# Tuning a nanobody against a Bifidobacterium AbrB family regulator

The target is an AbrB family transcriptional regulator from Bifidobacterium, or possibly one domain of it. The binder is a nanobody, a single antibody domain with three binding loops, CDR1 to CDR3.

Target sequence: MTEAASATPTQQFEALTTVYERLRHSTDAAELSEFARRPLPDKSDQSGYSRATALLEAVAGNPHTPLEDRIFLAQTMPFPNILVKLAQDESVEVRKAVAANEQDKNWLVGRLTKDESPEVREIALRNARTSWKMRLEGAQDPRTSPETLEFLAGFGGERAPGGPDVLTSMIRRAVALNPNTSPNVVSRLASDPSPEVRNAAQRRLATR

Starting nanobody: EVQLVESGGGLVQAGGSLRLSCVASGIDFDDNLTAWYRQPPGNERDWVATIFDDYKKYADSVKGRFTVSRDNAKNTLYLQMNSLEPEDTATYYCWDDFDNIWGQGTLVTVSS

Predicted starting complex, target first:
């Protein structure tokens, strides 16, 4: 009976840090699932919105949160604090969902191009948010699959010389030189608009 | 919050020099691929120069006159522009590949 008078609506809630620590350590799957699926407040409620995203971070980082709910968060959330936790998830399925997430501000997809799982790396390399440097490094990586190499070799710009066009020709050249690239793709690159790509592909075809 | 802020633009006579800076906050440039673009009045944005790792590349129109560099201790990308021509008049933008983020631009006007 200590706080009966003068309480404001905000004082009716437990302190954020208390709830955060409880959720972070919870083993109650039903509680965790409820929080994971809770609709976010309107952005105009800035304090409620910030509180909700902080609690979702605790839930996302908790391995007792049901797999389906961790996948849901990985698929739908745009928030770096949440996605950082899910990018480090033990489940390949959760990390695949992060690698496929194309929401604004998912800057973690570049890290997932280096994931230990080939499946996660392949999805990350195909993500529209993946940086050009990471795509280039993927095109150079001998572990990259023939299918993903073919995808990467599909980048060619309608842009003026330079910028993405320069980067996309570097990627196509790297694909032409990659030992995993299928002979069919190398043959197509031998007719590429870029001399550097054509030369790389033609040399590759001459050695086989 | 991630931001790129360009500075160093201004009015300069043909044959002159300017040094543009782009300071990043909220991210570190590190080894990221970064670039300079420019948009001449009434035209589309054109690529100028790119830097990452040991790699630097320039548009043909600026080779030998412009130099891109980066100081990671200051988290700053630079564009040294020498022998400026009226055709270099444009708003110059910094771009970071990793976050796909643009600066607000800095205007360079080269008078004859």
């Amino acid at each position: 009976m200590t706080e009966a008078a003068s309480a404001t609506p905000t004082q009716q809630f437990e302190a954020l840090t208390t709830v955060y620590e409880r959720l972070r350590h919870s083993t109650d799957a039903a509680e965790l699932s409820e929080f994971a699926r809770r609709p976010l407040p309107d952005k105009s409620d800035q304090s409620g919105y910030s509180r909700a995203t902080a609690l979702l971070e605790a839930v996302a980082g908790n391995p007792h949160t049901p797999l389906e709910d961790r996948i849901f968060l990985a698929q739908t959330m745009p928030f770096p604090n949440i996605l950082v936790k899910l990018a480090q998830d033990e489940s390949v399925e959760v990390r695949k969902a992060v690698a496929a997430n194309e929401q604004d501000k998912n800057w973690l997809v570049g890290r997932l191009t280096k994931d230990e799982s080939p499946e996660v790396r392949e999805i990350a390399l195909r993500n529209a948010r993946t940086s050009w440097k990471m795509r280039l490094e993927g095109a150079q990586d001998p572990r990259t699959s023939p299918e993903t190499l073919e995808f990467l070799a599909g980048f060619g710009g309608e842009r003026a010389p330079g910028g993405p066009d320069v980067l996309t020709s570097m990627i196509r050249r790297a694909v032409a030189l990659n030992p995993n690239t299928s002979p069919n793709v190398v043959s197509r690159l031998a007719s590429d608009p870029s001399p550097e790509v054509r030369n790389a592909a033609q040399r590759r075809l001459a050695t086989r | 919050e991630v931001q790129l802020v360009e500075s160093g633009g201004g009015l300069v006579q043909a044959g002159g020099s300017l040094r543009l800076s782009c300071v990043a906050s909220g991210i570190d440039f590190d080894d990221n691929l970064t670039a300079w673009y420019r948009q001449p009045p009434g035209n589309e944005r054109d690529w100028v120069a790119t830097i990452f790792d040991d790699y630097k590349k320039y548009a043909d129109s600026v080779k030998g006159r412009f130099t891109v560099s980066r100081d990671n201790a200051k988290n700053t990308l630079y564009l040294q522009m020498n022998s400026l021509e009226p055709e270099d008049t444009a708003t110059y933008y910094c771009w970071d590949d990793f976050d796909n983020i643009w600066g607000q631009g800095t205007l360079v006007t080269v008078s004859s």

Residues are numbered sequentially along each chain, not by an antibody scheme. Every structure here is modeled, and every binding effect is a prediction rather than a measurement.

The site is mostly helical, offering aromatic surface at W107 and W132, a positive charge at K133, and a hydrophobic patch at V166, L167 and M170. In the starting model, the binder's CDR3 covers the two tryptophans, all three loops meet K133, and CDR2 and the framework help cover the hydrophobic patch.

## 1. D31L+Y55F+D97Y

With the starting design as the baseline, D31L+Y55F+D97Y sharply lowers predicted affinity. Beforehand, binder D31 makes a backbone hydrogen bond with target K133, and binder Y55 rests on target M170. Binder D97 lies against target S131 and W132 and hydrogen-bonds to the backbone of W132 and K133.

The mutant cannot be placed reliably on the target. A bulky tyrosine may be unable to reproduce the aspartate's hydrogen bonds, but any of the three mutations could contribute.

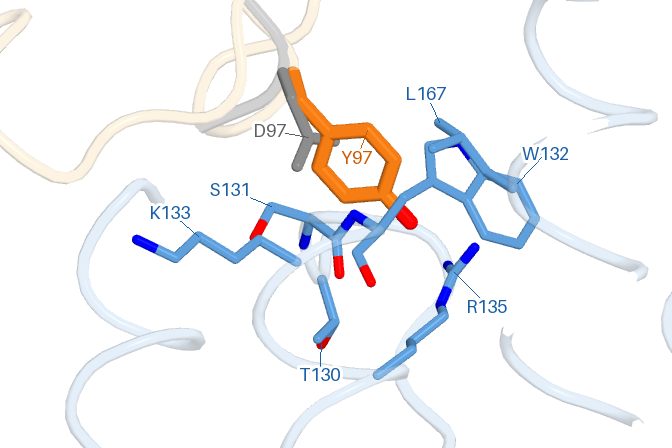
D97Y laid onto the earlier pose, with the old side chain gray, the new one orange, and target residues including S131, W132 and K133 blue. Here and below, any dashes link polar atoms that lie close in one sampled model; the text counts only contacts that most of the models share.

## 2. K57R

Carrying K57R, the binder is predicted to bind less well than the starting design. Binder K57, in CDR2, leans on target V166, whereas the arginine version has no dependable pose. Both residues are positive, so the difference may lie in how arginine's broad, flat tip fits these particular surroundings.

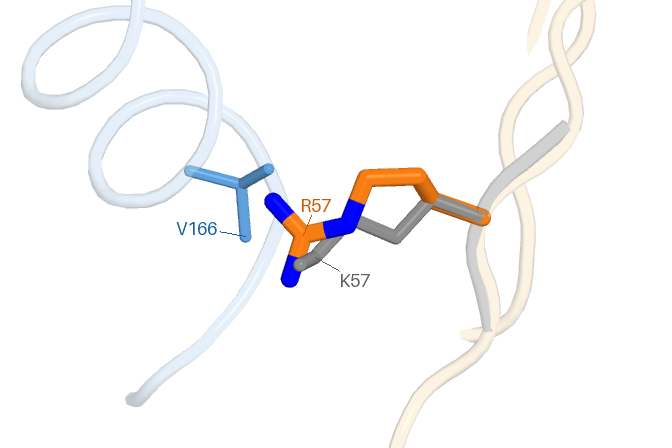
K57R laid onto the earlier pose, beside target V166.

## 3. D53G+K57R+D99Y

D53G+K57R+D99Y is expected to make a better binder than the starting design. Binder D53 had a salt bridge to target K133 but also sat near the like-charged E137; glycine gives up both. Binder R57 only grazes target V166, and framework Y37 leaves target P164. In CDR3, D99 hardly reached target W107, while Y99 packs against it.

Aromatic packing and relief of repulsion are both plausible gains, though neither is isolated. Since K57R was unfavorable alone, it may simply be a passenger here. All three mutations are carried forward.

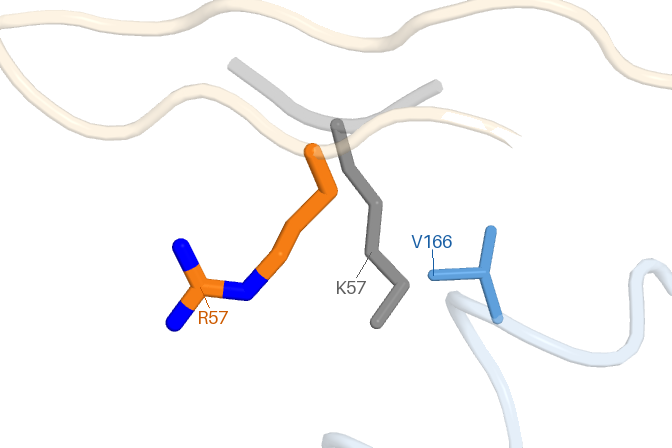
K57R in close-up with target V166.

## 4. Y55D

Y55D outperforms the best design so far in predicted binding, and is kept. Binder Y55 lay against target M170, while D55 has no lasting target contact. The nanobody shifts, and its R57 now meets M170. Removing the ring may let CDR2 settle more comfortably, a reminder to inspect a mutation's neighbors too.

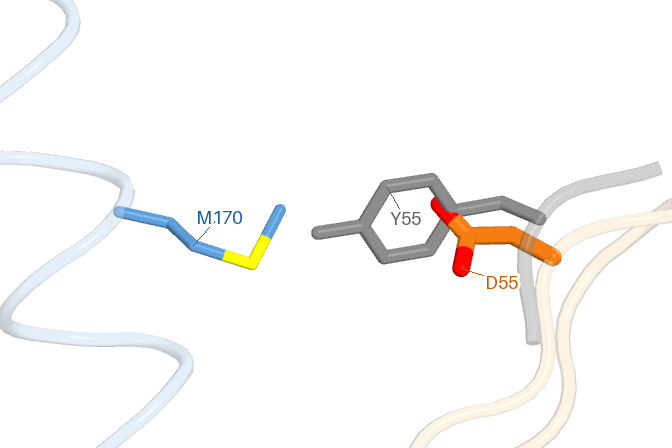
Y55D shown with target M170.

## 5. Y99P

Relative to the best design so far, Y99P greatly lowers computed affinity. Binder Y99 packed against target W107, and with proline no convincing complex emerges. Proline removes the aromatic ring and restricts the backbone, so lost packing, a distorted CDR3 or both could be responsible.

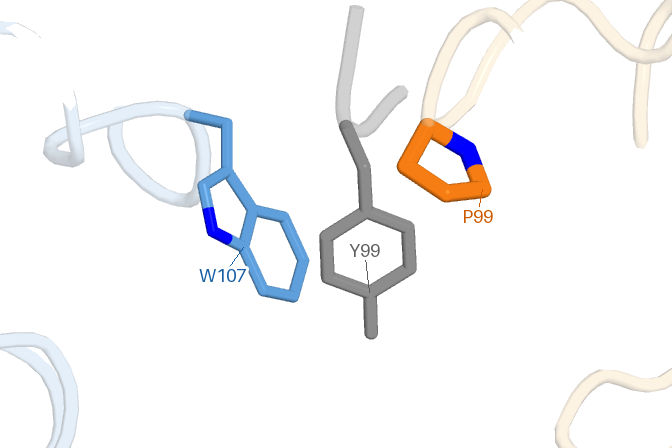
Y99P shown with target W107.

## 6. F52G+D97M+F98M

With F52G+D97M+F98M, modeled binding is severely impaired compared with the best design so far. Before the change, binder F52 covers target K133 and L136, binder D97 holds the backbone of target W132 and K133, and binder F98 lies against target W107 and R111.

The mutant's placement is uncertain. It loses two rings and a carboxylate whose hydrogen bonds methionine is unlikely to replace, and these costs cannot be separated.

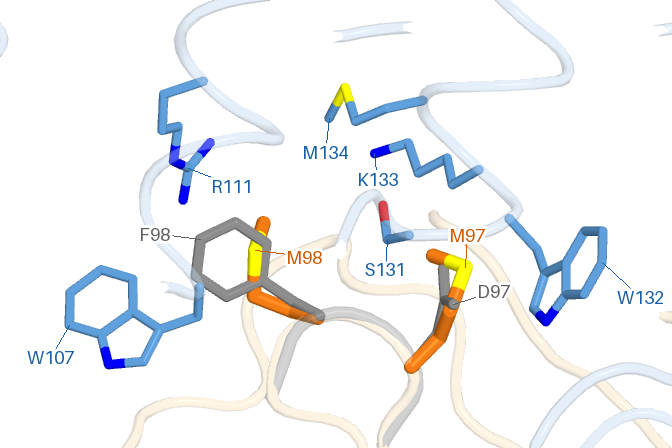
D97M and F98M laid onto the earlier pose, among target residues including W107, R111, W132 and K133.

## 7. N100D

N100D is predicted to give a much worse binder than the best design so far. Neither asparagine nor aspartate at this CDR3 position touches the target consistently, and binder R57 even gains contact with target V166. The contacts do not explain the result. The added charge might disturb the loop or its electrostatic surroundings, but that is conjecture.

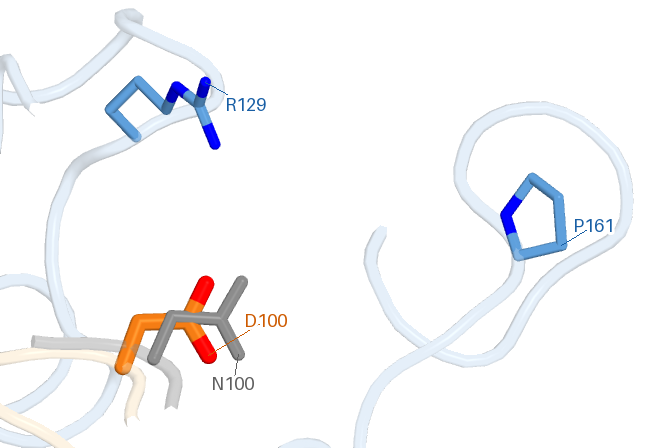
N100D shown with target R129 and P161.

## 8. F98E+Y99E

F98E+Y99E falls far short of the best design so far in computed binding. Binder F98 packed against target W107 and R111, and binder Y99 against W107. Both glutamates merely brush W107, with E98 also skimming target S131.

You might expect an acid to pair with target R111, yet no salt bridge appears. This patch seems to favor broad rings over negative charges.

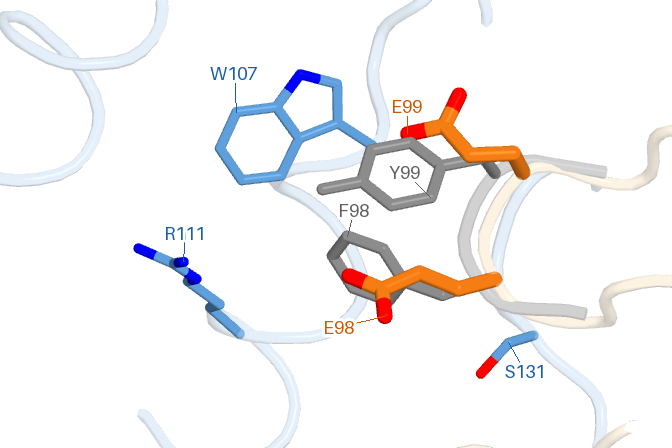
F98E and Y99E with target W107, R111 and S131.

## 9. T50P+F52L

Taking the best design so far as the baseline, T50P+F52L raises predicted affinity. Binder T50 had no stable target contact, and P50 lightly touches target V166. Binder L52 retains the phenylalanine's contact with target K133 but not with L136.

The pose moves: binder W47 gains a hydrogen bond to target D165, binder R57 settles on target V166, and binder L33 leaves K133. The benefit may come from this reseating more than from either new side chain's own contacts. Both mutations are kept.

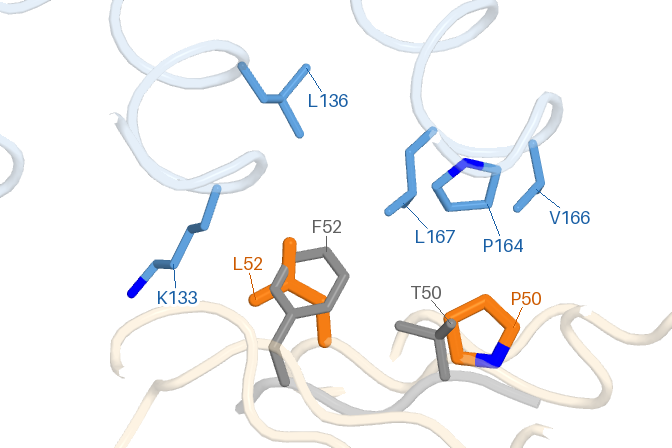
T50P and F52L with target K133, L136, P164, V166 and L167.

## 10. L52A+D97Q+F98E

Carrying L52A+D97Q+F98E, the nanobody is expected to bind far more weakly than the best design so far. Binder L52 and F98 had rested on target K133 and R111 respectively, while binder D97 bonded to the target backbone. No trustworthy pose remains.

Glutamine can form hydrogen bonds, but it is longer than aspartate and uncharged, so it may fit poorly. Lost hydrophobic surface at the other two positions could matter just as much.

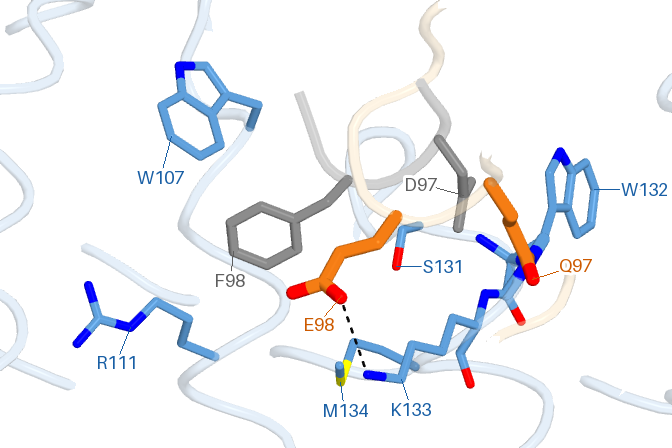
D97Q and F98E among target residues including W107, R111, W132 and K133.

## 11. F98W

F98W makes a better predicted binder than the best design so far, and is carried forward. At this stage binder F98 packs only against target R111. W98 keeps that contact and extends across target W107, G110 and M134.

Because this mutation comes alone, it earns the credit. Tryptophan's double ring probably covers helical surface that phenylalanine leaves exposed, including the space beside G110, which has no side chain.

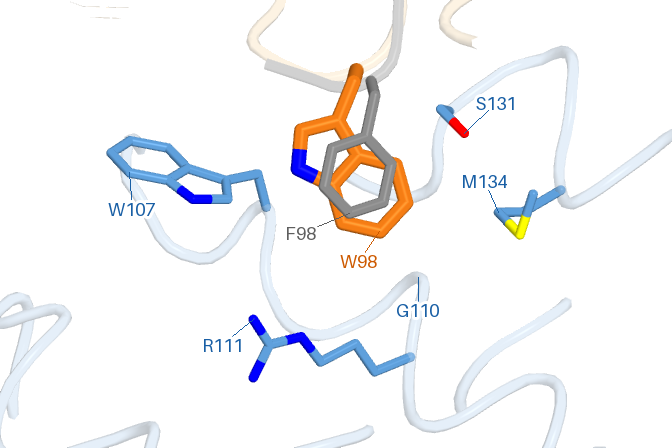
F98W with target W107, G110, R111, S131 and M134.

## 12. Y99G

Y99G trails the best design so far by a wide margin in modeled binding. Where binder Y99 packed against target W107, glycine scarcely reaches it, and neighboring binder W98 loses target G110. The tyrosine may therefore both cover the target and help position W98, which flexible glycine would do poorly.

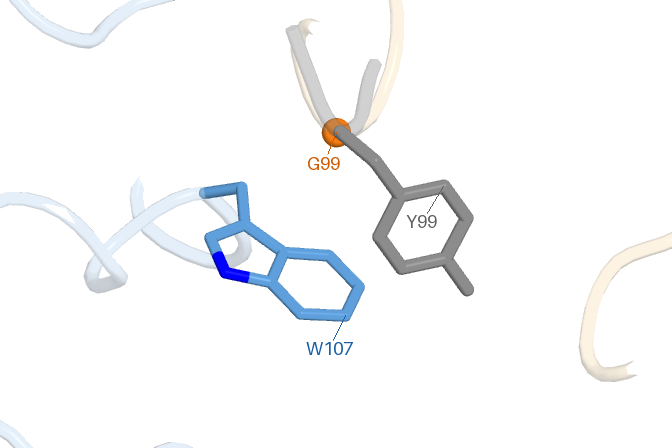
Y99G shown with target W107.

## 13. L52V

Against the best design so far, L52V lowers predicted affinity. Leucine and valine at binder position 52 both pack against target K133, so the contacts offer no clear explanation. Valine is shorter and branches nearer the backbone, which may give a poorer fit along the lysine's hydrocarbon stem.

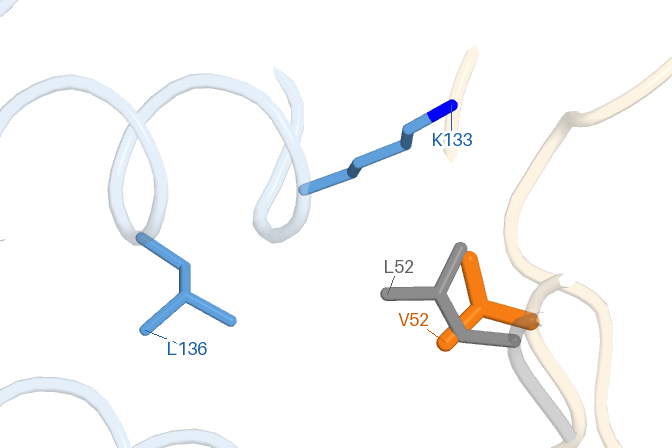
L52V with target K133 and L136.

## 14. L33F+W95E+Y99N

With L33F+W95E+Y99N, computed binding is greatly impaired relative to the best design so far. Binder L33 and W95 shared target L167, with W95 also against target W132, while binder Y99 covered target W107.

The model finds no reliable arrangement for the mutant. Placing a charge against hydrophobic residues is a plausible cost, as are crowding by F33 and loss of the ring at 99, but none is tested separately here.

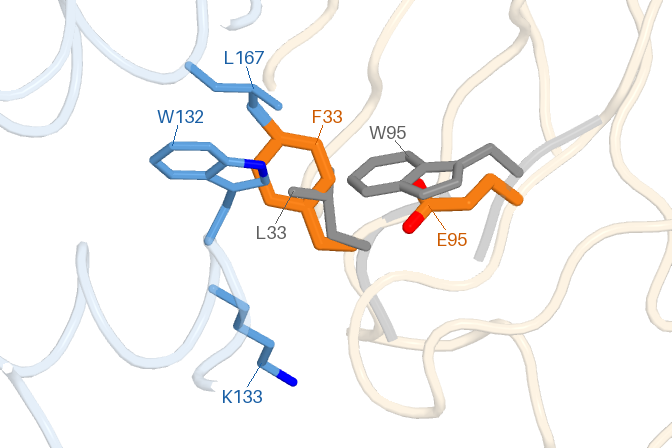
L33F and W95E with target W132, K133 and L167.

## 15. K56I+W98A

K56I+W98A is expected to yield a far poorer binder than the best design so far. Binder position 56 has no persistent target contact before or after. Binder W98 spanned target W107, G110, R111 and M134, whereas alanine only grazes W107 and S131. Losing that coverage is the likelier cause, although K56I could act indirectly.

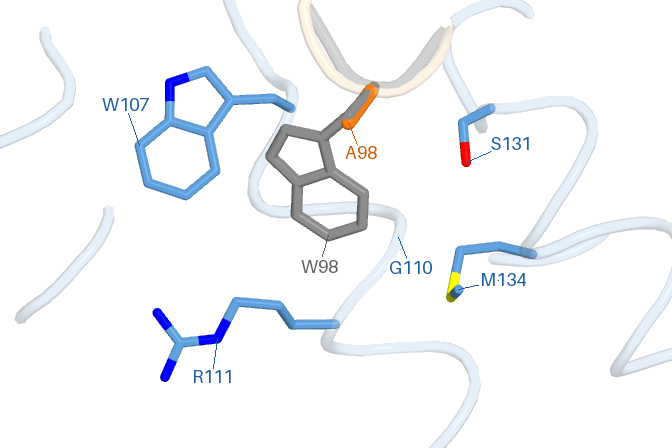
W98A with target W107, G110, R111, S131 and M134.

## What this target wants

The best design overall is mutant 11, which carries T50P+F52L+D53G+Y55D+K57R+F98W+D99Y and is predicted to bind far better than the start.

Final nanobody: EVQLVESGGGLVQAGGSLRLSCVASGIDFDDNLTAWYRQPPGNERDWVAPILGDDKRYADSVKGRFTVSRDNAKNTLYLQMNSLEPEDTATYYCWDDWYNIWGQGTLVTVSS

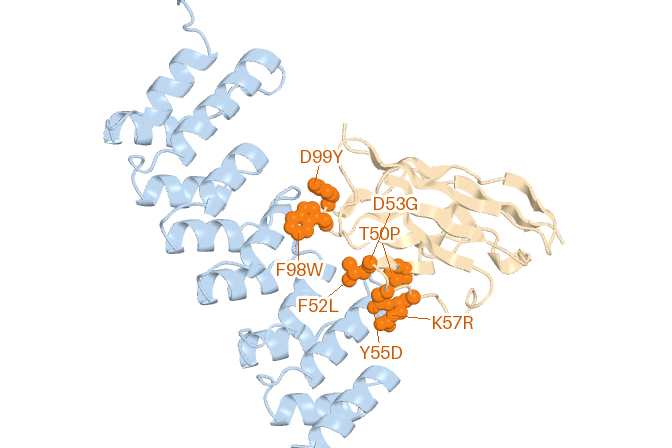
The final complex, with the target pale blue, the binder pale orange, and side chains that differ from the start as orange spheres.

The predictions favor an aromatic CDR3 around a short hydrogen-bond acceptor. The clearest evidence supports tryptophan at binder position 98, covering target W107, G110, R111 and M134, and tyrosine at 99 against W107. Binder D97, bonded to the backbone of target W132 and K133, and binder W95, on target W132 and L167, also look worth preserving, though they change only alongside other residues.

In CDR2, the predictions prefer leucine to valine at 52 and accommodate G53 and D55. The target's hydrophobic patch takes nonpolar contact from binder L33 on L167, W47 and P50 on V166, and R57 on V166 and M170. Polar links complete the final model: binder D31 and R57 form salt bridges with target K133 and E196 respectively, and binder W47 hydrogen-bonds to target D165.

The predictions disfavor replacing the CDR3 rings with small or acidic residues, putting proline at binder position 99, or putting aspartate at 100. They also argue for checking even conservative swaps, since K57R and L52V each weaken modeled binding when made alone.